An antibody Fv against a membrane-bound lysozyme inhibitor

The starting design is an Fv that sits across strands and loops of the membrane-bound lysozyme inhibitor of c-type lysozyme from Alphaproteobacteria. All structures and binding changes here are computed, and none has been checked by measurement.

Target: MRKAGILAIFGALMPLSAAGDVASASARAQQRDFDASMVVRCAQNPGETLVPCEASVARVPPTAAVVVRFPSGFARTLTFSAGDFLRGNATMSGVGRDTDWRLEGGTYHVRVDDQRFEIPEALVTGD

Starting design: VH: QVQLKQSGPGLVQPGGSLSITCTVSGFSLTNYPIHWVRQSPGKGLEWLGVIDYRGKAYYNTPFTSRLSINKDNSKSQVFFKMNSLQSNDTAIYYCARSENEDGEGLDYWGQGTLVTVSA VL: DIQMTQSPVILSVSPGERVSFSCRASQSIENYLHWYQQRTNGSPRLLIKYASQSASGIPSRFSGSGSGTDFTLSINSVESEDIADYYCQQNYSSPITFGAGTKLELK

This is the structural model for those sequences.
């Protein structure tokens, strides 16, 4: 059961800016305009154990683009909106691409094709 | 300086096979995928497939049965082979590099290999 | 597959004029749209990546804009060396697809 962290923005008398969207968060990430970075756990190939990977996030609420770089140097962008994982970026491979995910114990467990990621919810949301 | 150099032009009979070698320099094939794109008057620029940094190849669906892409990292070479060519396969064939990130463009291209399939 | 539609087929301009190239995707590709220049007898050359970012070594007269489905490449003052075909390309999802191109020529 997921607790709704009520989004009560203290000081909410300020005017709302234009709503963030997936394209805006992705654009910030492509320009390497990140809000935060941390080490996360990821696995690039089937059957590998999870290893340390560098993750960086660009947030345009309610969206976030998290770029995860494997030790090999390959980077995958994971896109989130309103607490849900939406998609990984397309790669040069299109056949057999699929995803699944769950949020458990404050951690997103994301699979994109054969790649697996453990992304802290706090990295996505900024809390 | 990044370079991709392709083997020379081909004349192929209908039903024949095409082989092109793309030799790269200025970067390692263990770090960058290599794409193949052809250009023809009838279909313009058409993506054929890619071999990724690991050596795994992915093909555009119409070509799965007749296209093979392989590489030799130690020789800095990528090998393109296509079988069962017909007249509509006449095109300039390019190898091209992308960065090792999702959604990147093709930043360096070979000089192209003109392939003519004539009856 | 995502279809990329470029218009017009041919642009004829005088040197020094501003010119714009249109590219439309059959579905949203966010900003995963790249532009290429191809001169006669040359290979494609990456000009603009991610809709609006200049590739390395590209003159500042080239710029790109747009997101979602509608994209524009602009040259703010055309030079004779800009005579070429221009292609857009999406890498939002496989297969990678290209537009049919717009030819730039001088009047």

Heavy and light chain residues carry the prefixes H: and L:, target residues have none, and numbering is sequential along each chain. H:P33, H:H35 and H:V50 gather around M92, while H:Y58 and L:S94 rest against S93. CDR-H2 reaches Q44 and N45, and CDR-H3 runs along the strand from F74 to R76. The light chain also hydrogen-bonds to Q30 and N89, and L:E30 pairs with R87. Each mutation is made on the best design so far, called the reference.

H:N100M, in CDR-H3, scores below the starting design. The asparagine lies against F74 and makes a main-chain hydrogen bond with A75. Methionine could in principle keep that bond, but the variant cannot be placed reliably, so the cause is unclear.

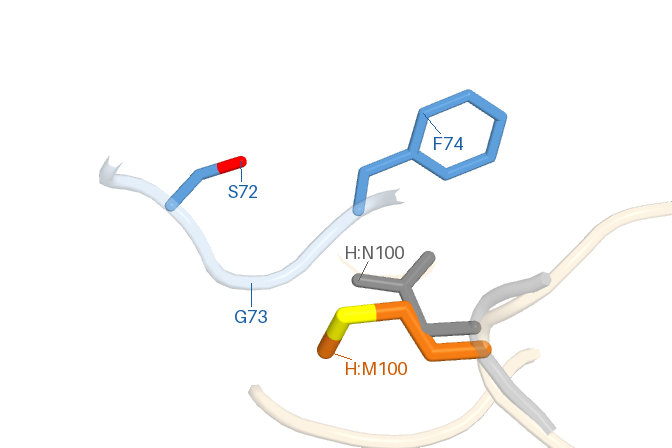
H:N100M beside S72, G73 and F74, with the old side chain gray, the new one orange and target residues blue. The close-ups each come from a single predicted structure, whose polar contacts are dashed; the text counts only contacts that most of the models share.

H:D52F, in CDR-H2, is strongly disfavored by the calculation. The aspartate has no persistent contact with the target, and the phenylalanine's position is uncertain. A bulky ring might disturb the loop, but the contacts offer no explanation.

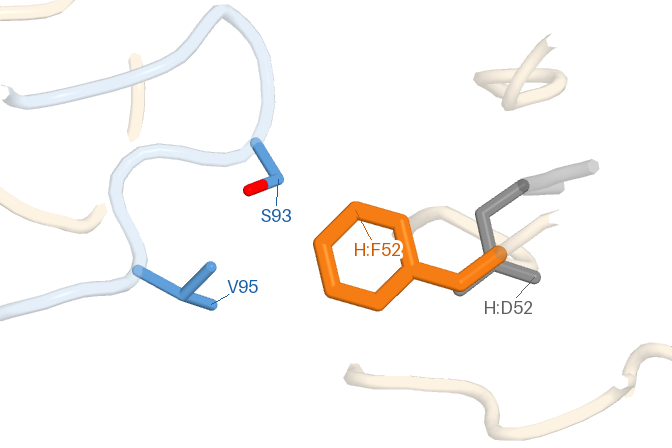
H:D52F with S93 and V95.

With H:Y53R, the modelled interaction gets much weaker. This CDR-H2 tyrosine hydrogen-bonds to Q44 and leans on both Q44 and F74. The arginine variant has no dependable pose, though a flexible, charged chain is plausibly a poor substitute for a ring beside F74.

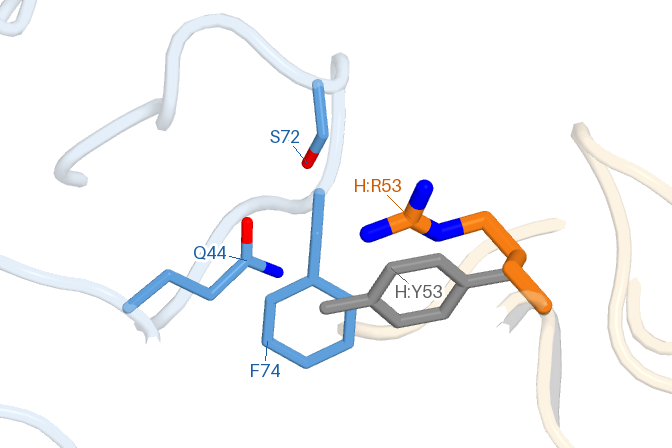
H:Y53R laid onto the earlier design's pose, with Q44, S72 and F74.

L:Y32R, in CDR-L1, is predicted to be harmful. The tyrosine lies against N89 and hydrogen-bonds to it. Arginine can donate hydrogen bonds too, so the missing ring may matter, although this model is too uncertain to say.

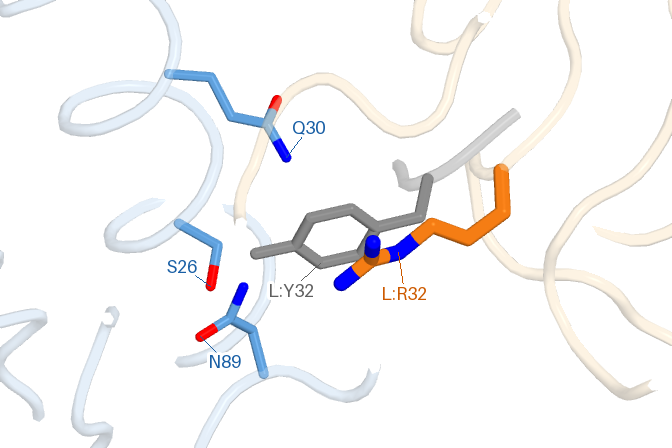
L:Y32R with S26, Q30 and N89.

H:E101W, in CDR-H3, scores far below the reference. The glutamate forms a salt bridge with R69 and touches A75. The tryptophan is not placed with confidence, but it cannot supply the negative charge, which may account for part of the loss.

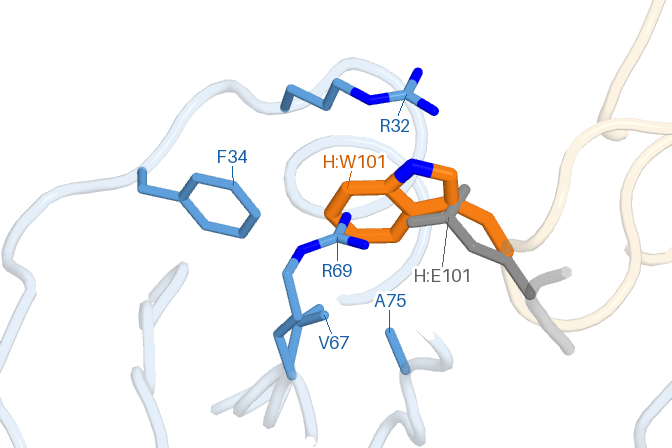
H:E101W with R32, F34, V67, R69 and A75.

L:I96G, in CDR-L3, is favored by the calculation and becomes the reference. The isoleucine has no stable target contact, whereas the glycine makes a main-chain hydrogen bond with M92. The pose shifts: the L:N91 backbone also bonds to that of M92, H:W47 meets the methionine, and L:Y32 meets A90. In exchange, H:R54 loses its bond to N45, and H:D102 loses its R76 salt bridge and A90 contact. Removing the side chain probably lets the target loop come close enough to pair backbones.

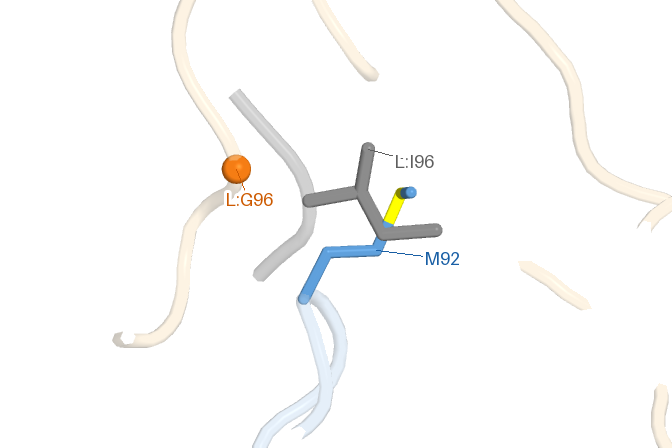
L:I96G with M92.

L:Y32I is inferior by the score to this new reference. The tyrosine now rests on A90, while isoleucine only grazes N89. H:Y58 gains contact with S93, and L:N91 trades its main-chain pairing with M92 for another hydrogen bond to that backbone. Taken with the arginine result, this suggests that the site prefers a broad, flat ring.

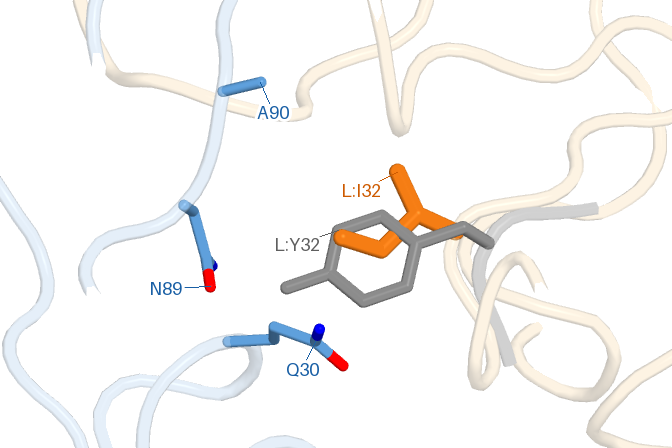
L:Y32I with Q30, N89 and A90.

L:P95L, in CDR-L3, makes the modelled interaction much weaker. The proline only brushes M92, and the leucine gains a main-chain bond to it, with new packing by H:Y58 and L:Q89. However, L:N91 and L:S94 lose their bonds to the M92 backbone, and L:S94 no longer lies against S93. Proline probably holds the loop in the shape its neighbors need.

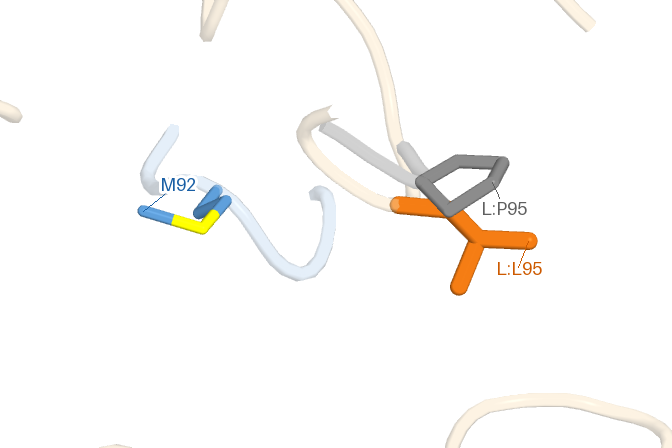
L:P95L with M92.

H:D102Y, in CDR-H3, is disfavored. In the reference, the aspartate hydrogen-bonds to T77 and touches N89. Tyrosine instead lies against F74 and T91, with a backbone bond to N89. The added aromatic surface apparently does not repay the loss of the short polar contact with T77.

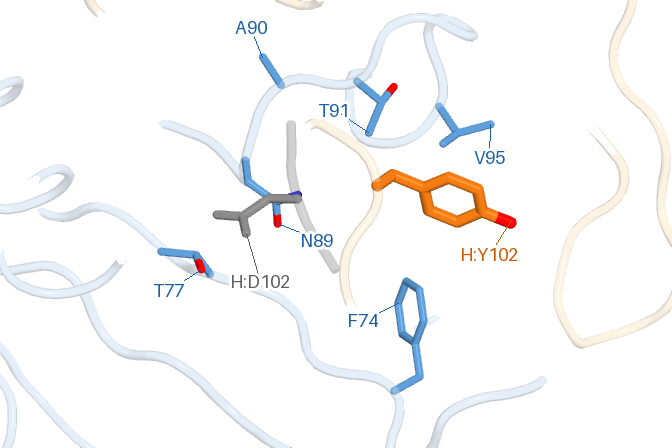
H:D102Y with F74, T77, N89 and T91.

L:S94E, in CDR-L3, is predicted to be very harmful. The serine hydrogen-bonds to the backbone of M92 and S93. Glutamate spreads over M92, S93 and G94 without those bonds. Although L:Q89 gains contact with M92, L:Y32 leaves A90 and L:N91 loses its main-chain bond to M92. A small hydroxyl seems to suit this backbone better than a long side chain whose carboxylate cannot donate hydrogen bonds.

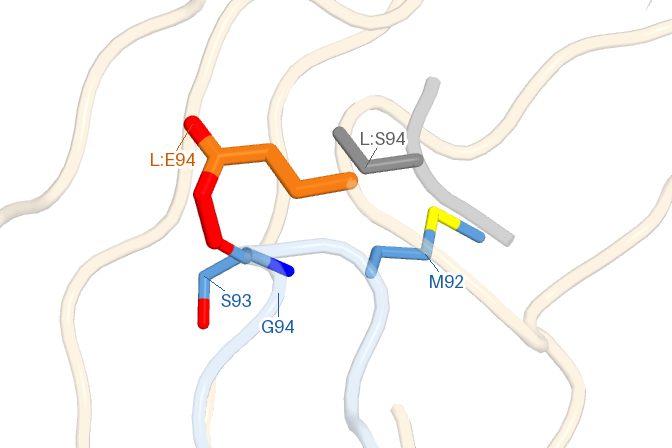
L:S94E with M92, S93 and G94.

L:G96N scores below the reference. Asparagine touches M92 but gives up glycine's main-chain bond, and M92 also loses its pairing with L:N91 and its packing against H:W47 and H:L106. Since both nonpolar isoleucine and polar asparagine trail glycine, the likely need here is space or backbone freedom.

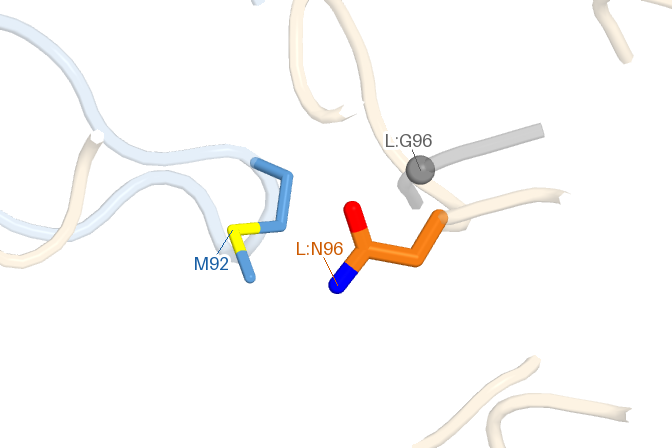
L:G96N with M92.

With L:Y92K, in CDR-L3, the modelled interaction gets stronger, and the mutation is carried forward alongside L:I96G. The tyrosine only skims A90 and T91, whereas the lysine makes a main-chain bond with T91. Across the interface, hydrogen bonds appear from the H:N31 backbone to Q44, and from H:Y32 and H:Y53 to the backbones of S72 and D114, respectively. The salt bridge between L:E30 and R87 is lost. Because the lysine bonds through its backbone, the gain may reflect better seating more than its charge.

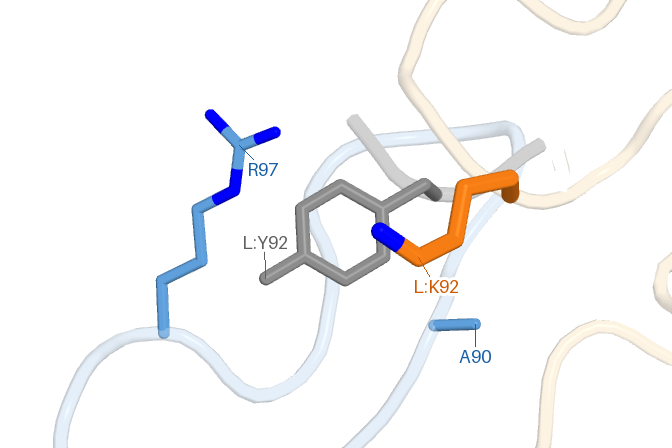
L:Y92K with A90 and R97.

H:D102E is far inferior by the score. The aspartate now sits against T77, while glutamate moves to F74, T91 and V95, with a backbone bond to N89. H:Y53 rearranges its contacts and H:N100 gains a bond to G73, but the newly formed H:N31 and H:Y32 bonds disappear. The charge is unchanged and tyrosine moves in much the same way, so side-chain length is the probable problem.

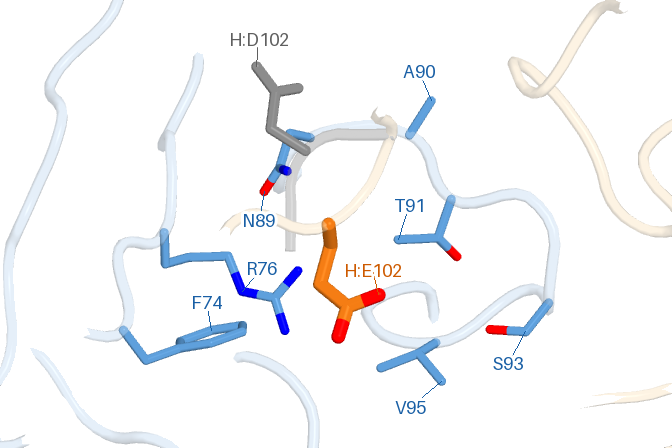
H:D102E with F74, N89, T91 and V95.

L:Q89I, at the base of CDR-L3, is strongly disfavored. Glutamine hardly reaches M92, and isoleucine makes fuller contact. Yet main-chain bonds are lost between H:G103 and A90, and from L:K92 and L:S94 to T91. The branched side chain may nudge the target loop out of register.

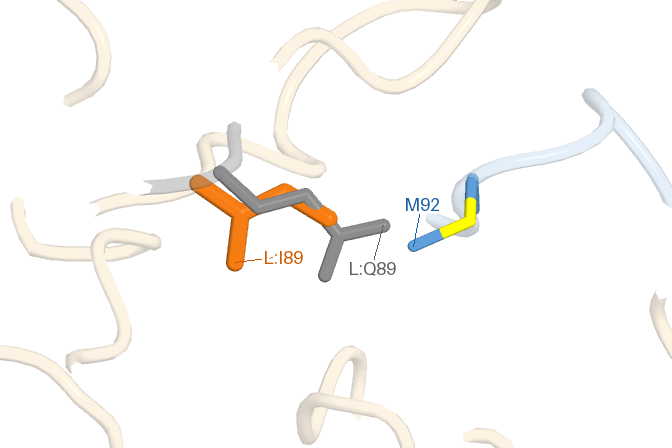
L:Q89I with M92.

The best design overall carries L:I96G and L:Y92K. It scores far above the start, and its interface is predicted with moderate confidence.

Final design: VH: QVQLKQSGPGLVQPGGSLSITCTVSGFSLTNYPIHWVRQSPGKGLEWLGVIDYRGKAYYNTPFTSRLSINKDNSKSQVFFKMNSLQSNDTAIYYCARSENEDGEGLDYWGQGTLVTVSA VL: DIQMTQSPVILSVSPGERVSFSCRASQSIENYLHWYQQRTNGSPRLLIKYASQSASGIPSRFSGSGSGTDFTLSINSVESEDIADYYCQQNKSSPGTFGAGTKLELK

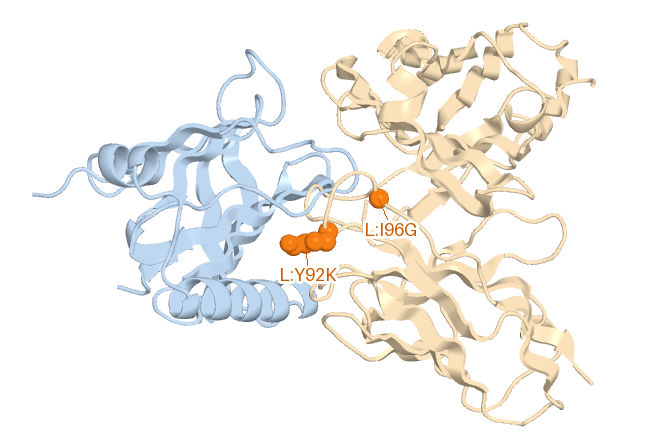
The final complex, with the target pale blue, the binder pale orange and side chains that differ from the start as orange spheres.

The predictions favor a binder that pairs its backbone with the target loop from A90 to M92, through CDR-L3 and H:G103, while H:H35, H:W47 and H:L106 surround the methionine. Among the residues tried, that means glycine at L:96 for room, proline at L:95 for shape, a small hydroxyl at L:94, lysine over tyrosine at L:92 and glutamine over isoleucine at L:89. Around this core they favor tyrosines at H:53 and L:32, a short aspartate at H:102 and, on less certain structural grounds, keeping H:D52, H:N100 and H:E101. They disfavor extra packing on M92 that costs hydrogen bonds to the target's backbone, and they caution against treating a residue with little target contact as free to change.